Interviewer: How does a binder grip a site that mixes greasy side chains with exposed backbone, whose polar groups need partners once water is displaced? That is the problem posed by this small-conductance mechanosensitive channel from Paracoccaceae.

The target sequence, possibly one domain of the channel: MPNSEIWNQVITNYSVYDTRRAEWTFGVGYGSNLAEAERVIRDTILSDERSKTEPEPFIQVNNLGESSVDFLVRVWVSSADHFQYQADMKRKVKEALDANGIEIPFPARTLYQVGPE

The starting nanobody, numbered sequentially along its chain: QVKLEESGGGLVQAGRSLRLSCAASEHISSLAAMGWFRQAPGKERESVAVILIDRGFISYADSVKGRFTISRDNAKKTLYLQMNSLKPEDTAVYYCAAVRYGRSRFDSWGQGTQVTVSS

Modelled complex:
Amino acid sequence: MPNSEIWNQVITNYSVYDTRRAEWTFGVGYGSNLAEAERVIRDTILSDERSKTEPEPFIQVNNLGESSVDFLVRVWVSSADHFQYQADMKRKVKEALDANGIEIPFPARTLYQVGPE
Amino acid sequence: QVKLEESGGGLVQAGRSLRLSCAASEHISSLAAMGWFRQAPGKERESVAVILIDRGFISYADSVKGRFTISRDNAKKTLYLQMNSLKPEDTAVYYCAAVRYGRSRFDSWGQGTQVTVSS
């Protein structure tokens, strides 16, 4: 009984501090409705139960790139979910922007290597 | 397509100021973004200052921060670039550019105005 309570307390304490920040940059075309782009990003984030709301998600234009307006997005999640959440949300946000007619410019310097062996 | 016409370039001594103007064929409030770009001889064109019209968010190249100011006069359909404390390395052809809503990149360009800064 005492060991169980101590162990549960230690697990609870790690659980309280075991979060990580997911971070992305989402670029949209300069001609996009930026208020709508922001709402789409926010709605997509908040629809996923893994997204923590404390601290509140950060979503703001923070850079003007060569061909894109860049939103910086930061959301806290459990460390256990971080890797899968980051991959899932990158896709979900892109799909949501596409579904709402918001253009995502192609990066000018993206290289794709299809391996030979 | 927006027609853009720059003016205000010229020869100026280092440390002095110039103001460039860009007259647009339509109201600036109908555009998604506008900006100033420059190209020095033998170099690629680079962004100098860009403004998102609706939000008023402004980005400057590091080399001009604190010296250049982008602004606009909606009534005159005019974008400005105030260039203070000019340096010889600011010598270039300066271009005005704009993006309409529904476009992804700057696709309307003026013909450029020469700025030459002498030592």

Designer: Every structure and binding effect here is a computed estimate, with no experimental test behind it.

Interviewer: What happens with binder Arg103 to Glu and Phe106 to Gly, in CDR3?

Designer: Arg103 makes a backbone hydrogen bond with target Gly31, and Phe106 rests against target Tyr30. The mutant scores far below the starting design and has no reliable pose. Losing the aromatic ring plausibly uncovers Tyr30, although the charge reversal may contribute.

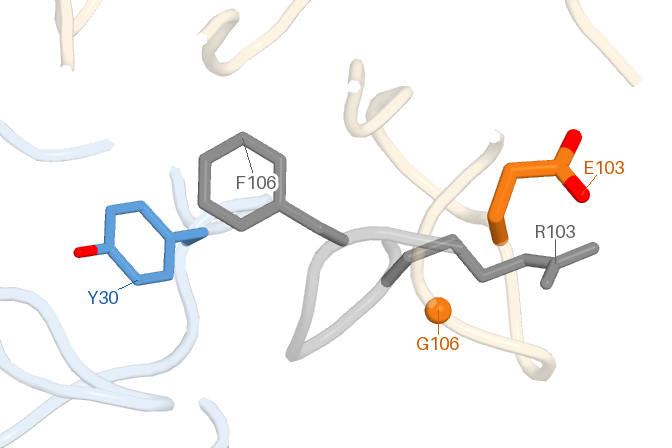
Arg103 to Glu and Phe106 to Gly, overlaid on the earlier pose near target Tyr30, with old side chains gray, new ones orange and target residues blue. These views use one predicted model apiece and draw its polar contacts as dashes; the text counts only contacts that most of the models share.

Interviewer: And binder Leu52 to Thr with Tyr101 to Arg?

Designer: Leu52, in CDR2, sits among target Tyr30, Leu34, Leu64 and Val69, while Tyr101, in CDR3, grazes target Gly31 and Ser32. The pair is predicted to be harmless, but is not kept. Thr52 retains only Leu64, and Arg101 has no stable partner. The binder shifts, and a new salt bridge from its Arg45 to target Glu66 may offset the lost packing.

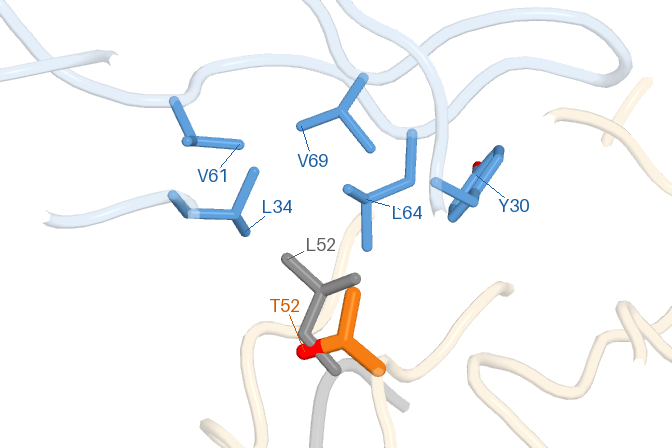
Leu52 to Thr, with target Tyr30, Leu34, Leu64 and Val69.

Interviewer: What about Arg55 to Tyr and Phe57 to Leu, both in CDR2?

Designer: Arg55 forms a salt bridge with target Glu38 and a hydrogen bond to the Leu34 backbone. Phe57 covers target Val61, Asn62 and Leu64. This mutant scores level with the start, which stays the running best. Tyr55 lies against Leu34 and Val61, and Leu57 keeps Val61 and Leu64, so nonpolar contact seems able to replace the polar links.

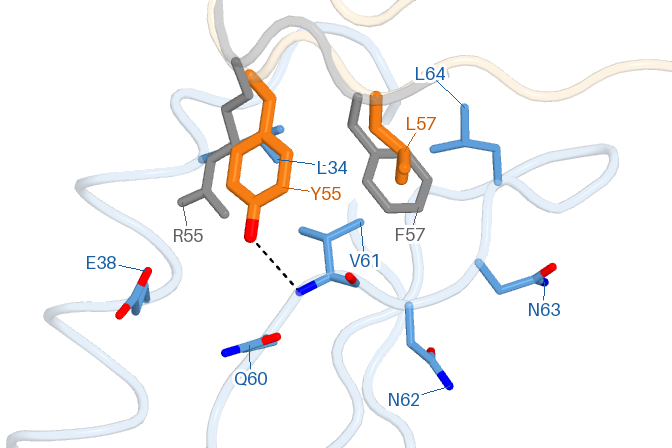
Arg55 to Tyr and Phe57 to Leu, with target Leu34, Glu38, Val61 and Leu64.

Interviewer: Suppose the binder takes Ser59 to Ala, Gly102 to Ser and Ser104 to Arg.

Designer: Ser59 touches target Leu64, Gly102 pairs its backbone with target Gly31, and Ser104 hydrogen-bonds to target Tyr30 and Glu103. The combination is predicted to be very harmful, leaving no trustworthy pose. Larger side chains may crowd the close approach of the backbones.

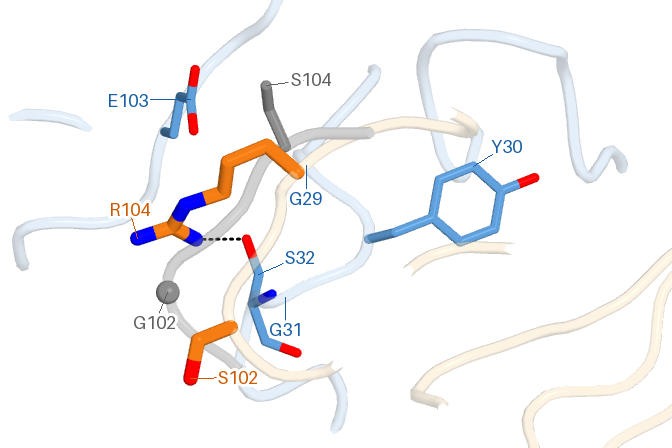
Ser104 to Arg and Gly102 to Ser, with target Tyr30, Gly31 and Glu103.

Interviewer: How about Tyr101 to Asp and Arg103 to Pro in CDR3?

Designer: Tyr101 skims target Gly31 and Ser32, and Arg103 has its backbone bond to Gly31. Affinity is expected to stay about the same, and neither substitution is retained. Asp101 finds no lasting contact, and Pro103, lacking an amide hydrogen, only brushes Gly31 in a shifted pose. The arginine therefore looks dispensable, which casts suspicion on Phe106 to Gly earlier.

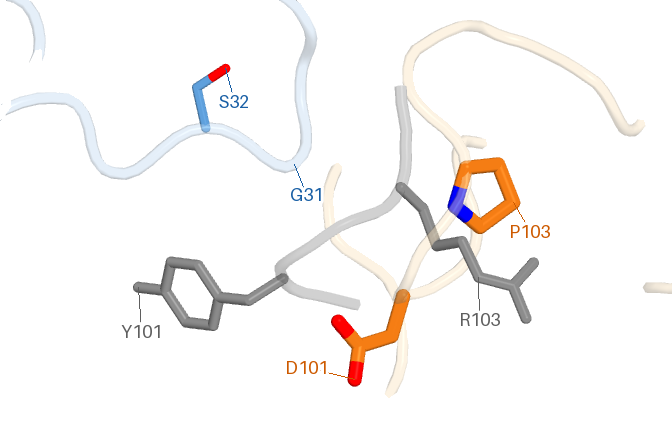
Arg103 to Pro and Tyr101 to Asp, with target Gly31 and Ser32.

Interviewer: What of Leu52 to His with Ser59 to Val in CDR2?

Designer: Leu52 occupies the hydrophobic patch around target Leu64, which Ser59 also touches. The pair is predicted to diminish binding sharply, and no dependable pose emerges. Burying a polar imidazole there could be costly, though the valine's effect cannot be separated.

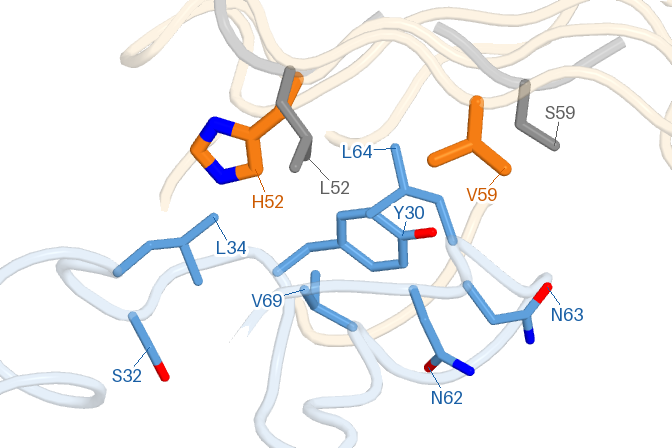
Leu52 to His and Ser59 to Val, with target Tyr30, Leu34, Asn63 and Leu64.

Interviewer: And binder Ala33 to Arg, Val50 to Ile and Arg55 to Tyr?

Designer: Ala33, in CDR1, touches target Tyr30, Val50 meets target Leu64, and Arg55 holds target Leu34 and Glu38. The mutant scores far below the start and cannot be placed with confidence. Tyr55 is tolerated in the earlier pairing, so I suspect crowding from Arg33 or Ile50.

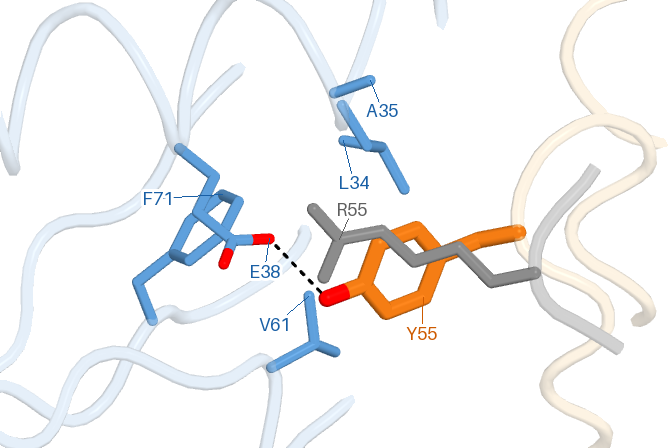
Arg55 to Tyr, with target Leu34, Glu38 and Val61.

Interviewer: What follows from binder Arg55 to Ile and Ser104 to His?

Designer: Arg55 has those same links, and Ser104 bonds to target Glu103 and the Tyr30 backbone. Together they are expected to enhance affinity, and this mutant becomes the running best. His104 keeps the Tyr30 bond, adds one to the target Gly31 backbone, and lies against target Gly29, Gly31 and Glu103. Ile55 has no stable contact in the shifted pose. Histidine's mix of packing and hydrogen bonding may explain the gain, but neither substitution appears alone.

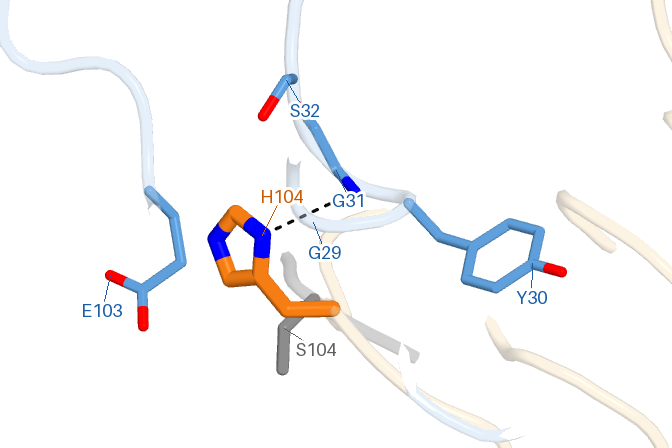
Ser104 to His, with target Gly29, Tyr30, Gly31 and Glu103.

Interviewer: From there, what about binder Phe57 to Glu and Gly102 to Leu?

Designer: Phe57 covers the target strand at Val61, Asn62 and Leu64, while Gly102 now only grazes target Gly31. The pair is predicted to be very harmful, with no credible pose. A carboxylate on nonpolar surface and bulk in a tight loop are both plausible causes.

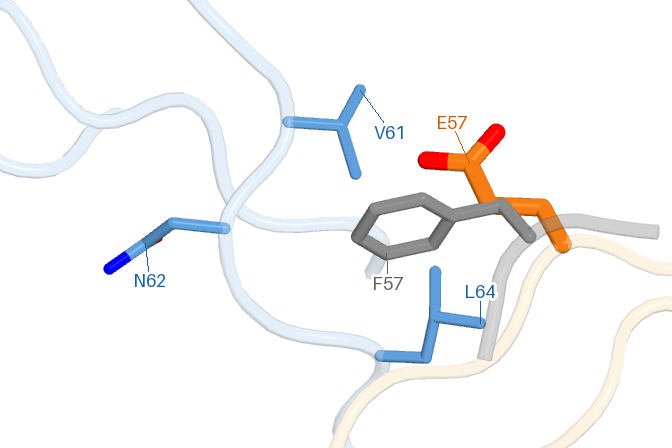
Phe57 to Glu, with target Val61, Asn62 and Leu64.

Interviewer: And binder Asp54 to Gln with Tyr101 to Phe?

Designer: Neither residue has a consistent target contact in the running best. The pair is predicted to boost binding, and both are carried forward. Gln54 hydrogen-bonds to the backbone of target Ser32 and Leu34, while Phe101 lightly touches target Gly31 through Asn33. The pose shifts, returning binder Leu52 to target Leu34 and Val69. The longer, neutral amide probably reaches backbone groups that aspartate cannot, though Phe101 may share the credit.

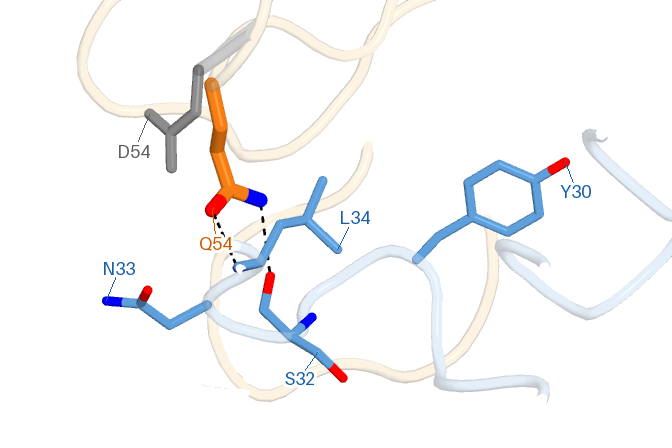
Asp54 to Gln near target Ser32, Asn33 and Leu34, with the old binder overlaid on the new pose.

Interviewer: Consider binder Leu52 to Gly, Gly102 to Tyr and Phe106 to Glu.

Designer: Leu52 fills the hydrophobic patch, Gly102 again bonds to target Gly31, and Phe106 leans on target Tyr30. This mutant is expected to reduce affinity greatly, and its pose is unresolved. Stripping nonpolar cover from Tyr30 while enlarging the glycine may do several kinds of damage at once.

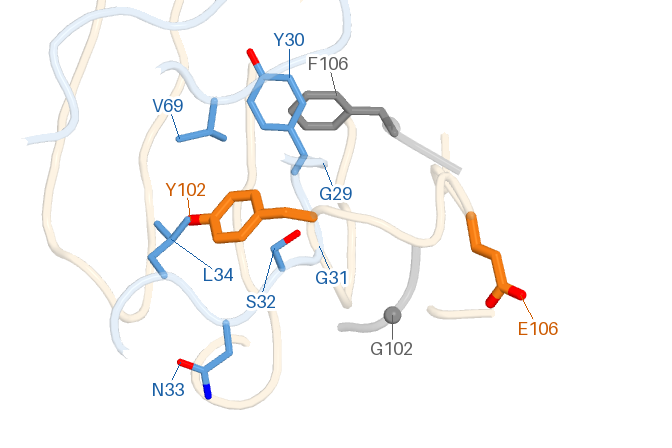
Gly102 to Tyr and Phe106 to Glu, overlaid on the earlier pose near target Tyr30 and Gly31.

Interviewer: How do binder Ile55 to Gly and Val99 to Arg fare?

Designer: Ile55 now contacts target Leu34 and Val61, and Val99, in CDR3, touches target Tyr30. The mutant scores far below the running best. Gly55 loses those contacts, and although Arg99 still meets Tyr30, the binder moves and its Leu52 leaves target Leu34 and Val69. Weaker hydrophobic packing is a likely reason.

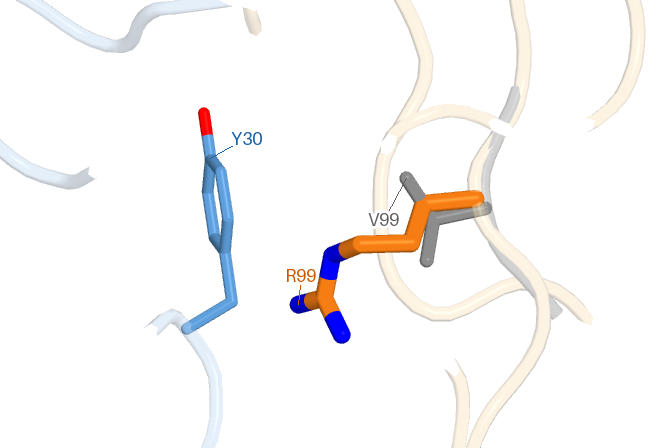
Val99 to Arg beside target Tyr30, with the old binder overlaid on the new pose.

Interviewer: What about binder Ala32 to Pro, Gly56 to Asp and Arg105 to Ser?

Designer: Ala32, in CDR1, rests on target Gly31, and the other two have no regular partner. The trio is predicted to be helpful and becomes the running best. Pro32 keeps the Gly31 contact, Asp56 remains unengaged, Ser105 brushes target Tyr30, and binder Phe101 settles onto target Ser32. These contacts explain little, though proline might stiffen its loop.

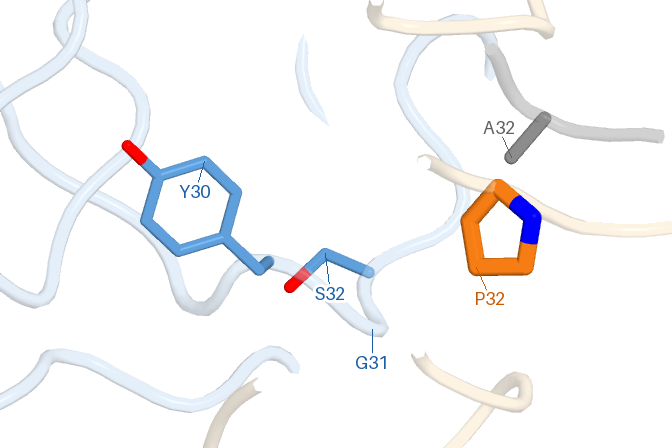
Ala32 to Pro, with target Tyr30, Gly31 and Ser32.

Interviewer: And Val50 to Ile with Leu52 to Asp in CDR2?

Designer: Both touch target Leu64, and Leu52 also reaches target Tyr30, Leu34 and Val69. The mutant scores below the running best and is dropped. Ile50 adds Tyr30, but Asp52 keeps only Leu64, and the shifted binder loses its Gly102 backbone bond. A short, charged side chain probably suits this greasy patch poorly.

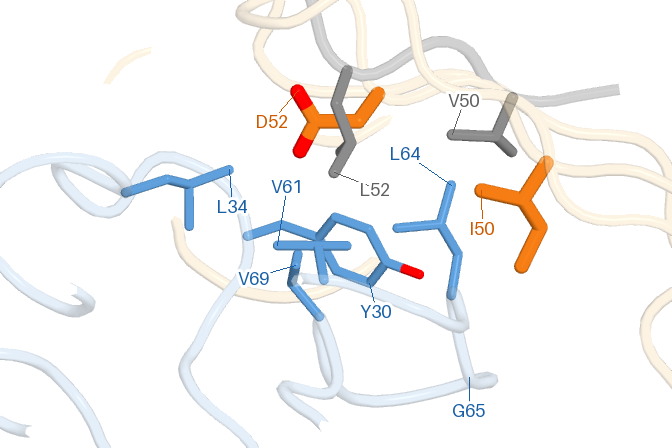
Leu52 to Asp and Val50 to Ile, with target Tyr30, Leu34, Leu64 and Val69.

Interviewer: What happens with Phe101 to Tyr and Ser105 to Gly in CDR3?

Designer: Phe101 lies against target Ser32 and Asn33, and Ser105 just reaches target Tyr30. The pair is predicted to diminish binding greatly. Tyr101 disengages, Gly105 makes only glancing contacts, and binder Gln54 loses its backbone bonds as the pose moves. The added hydroxyl may fit this arrangement poorly, or glycine may loosen the loop.

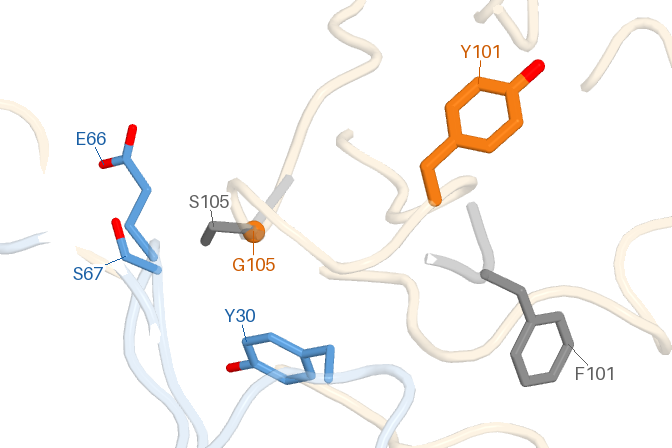
Phe101 to Tyr and Ser105 to Gly, with target Tyr30, Glu66 and Ser67 and the old binder overlaid on the new pose.

Interviewer: And binder Leu52 to Ile with Gly102 to Gln?

Designer: Leu52 spans target Tyr30, Leu34, Leu64 and Val69, and Gly102 bonds to target Gly31. The mutant is expected to reduce affinity sharply. Ile52 holds only Tyr30 and Leu64, Gln102 has no stable partner, and binder Gln54 loses its grip. Since threonine, also branched near the backbone, is tolerated at 52 in an earlier background, losing the glycine seems the likelier cause.

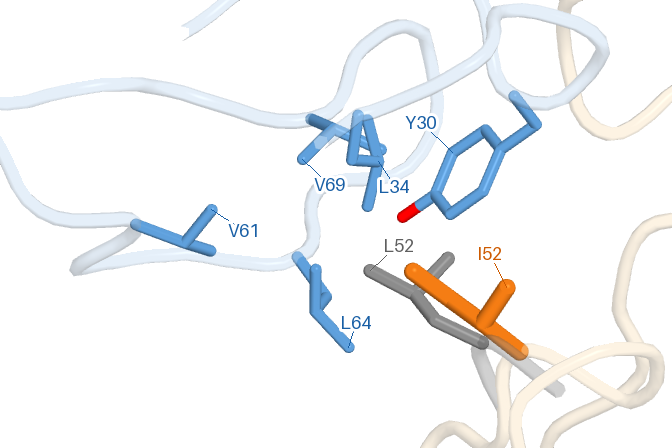
Leu52 to Ile, with target Tyr30, Leu34, Leu64 and Val69.

Interviewer: Which design comes out best overall?

Designer: The one carrying Ala32 to Pro, Asp54 to Gln, Arg55 to Ile, Gly56 to Asp, Tyr101 to Phe, Ser104 to His and Arg105 to Ser. It scores far above the start, with a confidently predicted interface.

Its sequence: QVKLEESGGGLVQAGRSLRLSCAASEHISSLPAMGWFRQAPGKERESVAVILIQIDFISYADSVKGRFTISRDNAKKTLYLQMNSLKPEDTAVYYCAAVRFGRHSFDSWGQGTQVTVSS

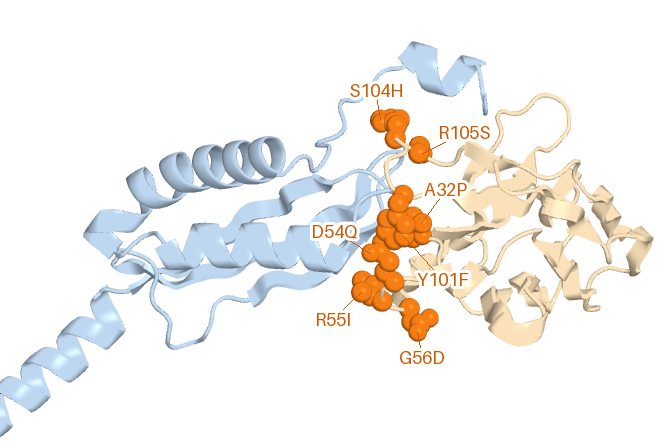
The final complex, with the target pale blue, the binder pale orange and side chains that differ from the start as orange spheres.

Interviewer: So what does this target want from a binder?

Designer: The predictions favor a nonpolar CDR2 face, with binder Val50, Leu52, Ile55 and Phe57 covering target Leu34, Val61, Leu64 and Val69. Leucine gives the broadest contact at 52, and it joins binder Val99 and Phe106 around target Tyr30.

They also favor partners for the backbone from target Gly31 to Leu34, supplied by the binder's Gln54 amide and the main chain of Gly102 and Arg103. Rings flank these bonds, with binder Pro32 on target Gly31, binder Phe101 on target Ser32 and Asn33, and binder His104 on target Glu103 and Pro105.

They argue against placing charge on the hydrophobic patch, trimming packing residues to glycine, or enlarging binder Gly102. Every mutant that replaces that glycine scores far lower, though always alongside other substitutions. Salt bridges appear optional, since the predictions favor a design held by close packing and hydrogen bonds.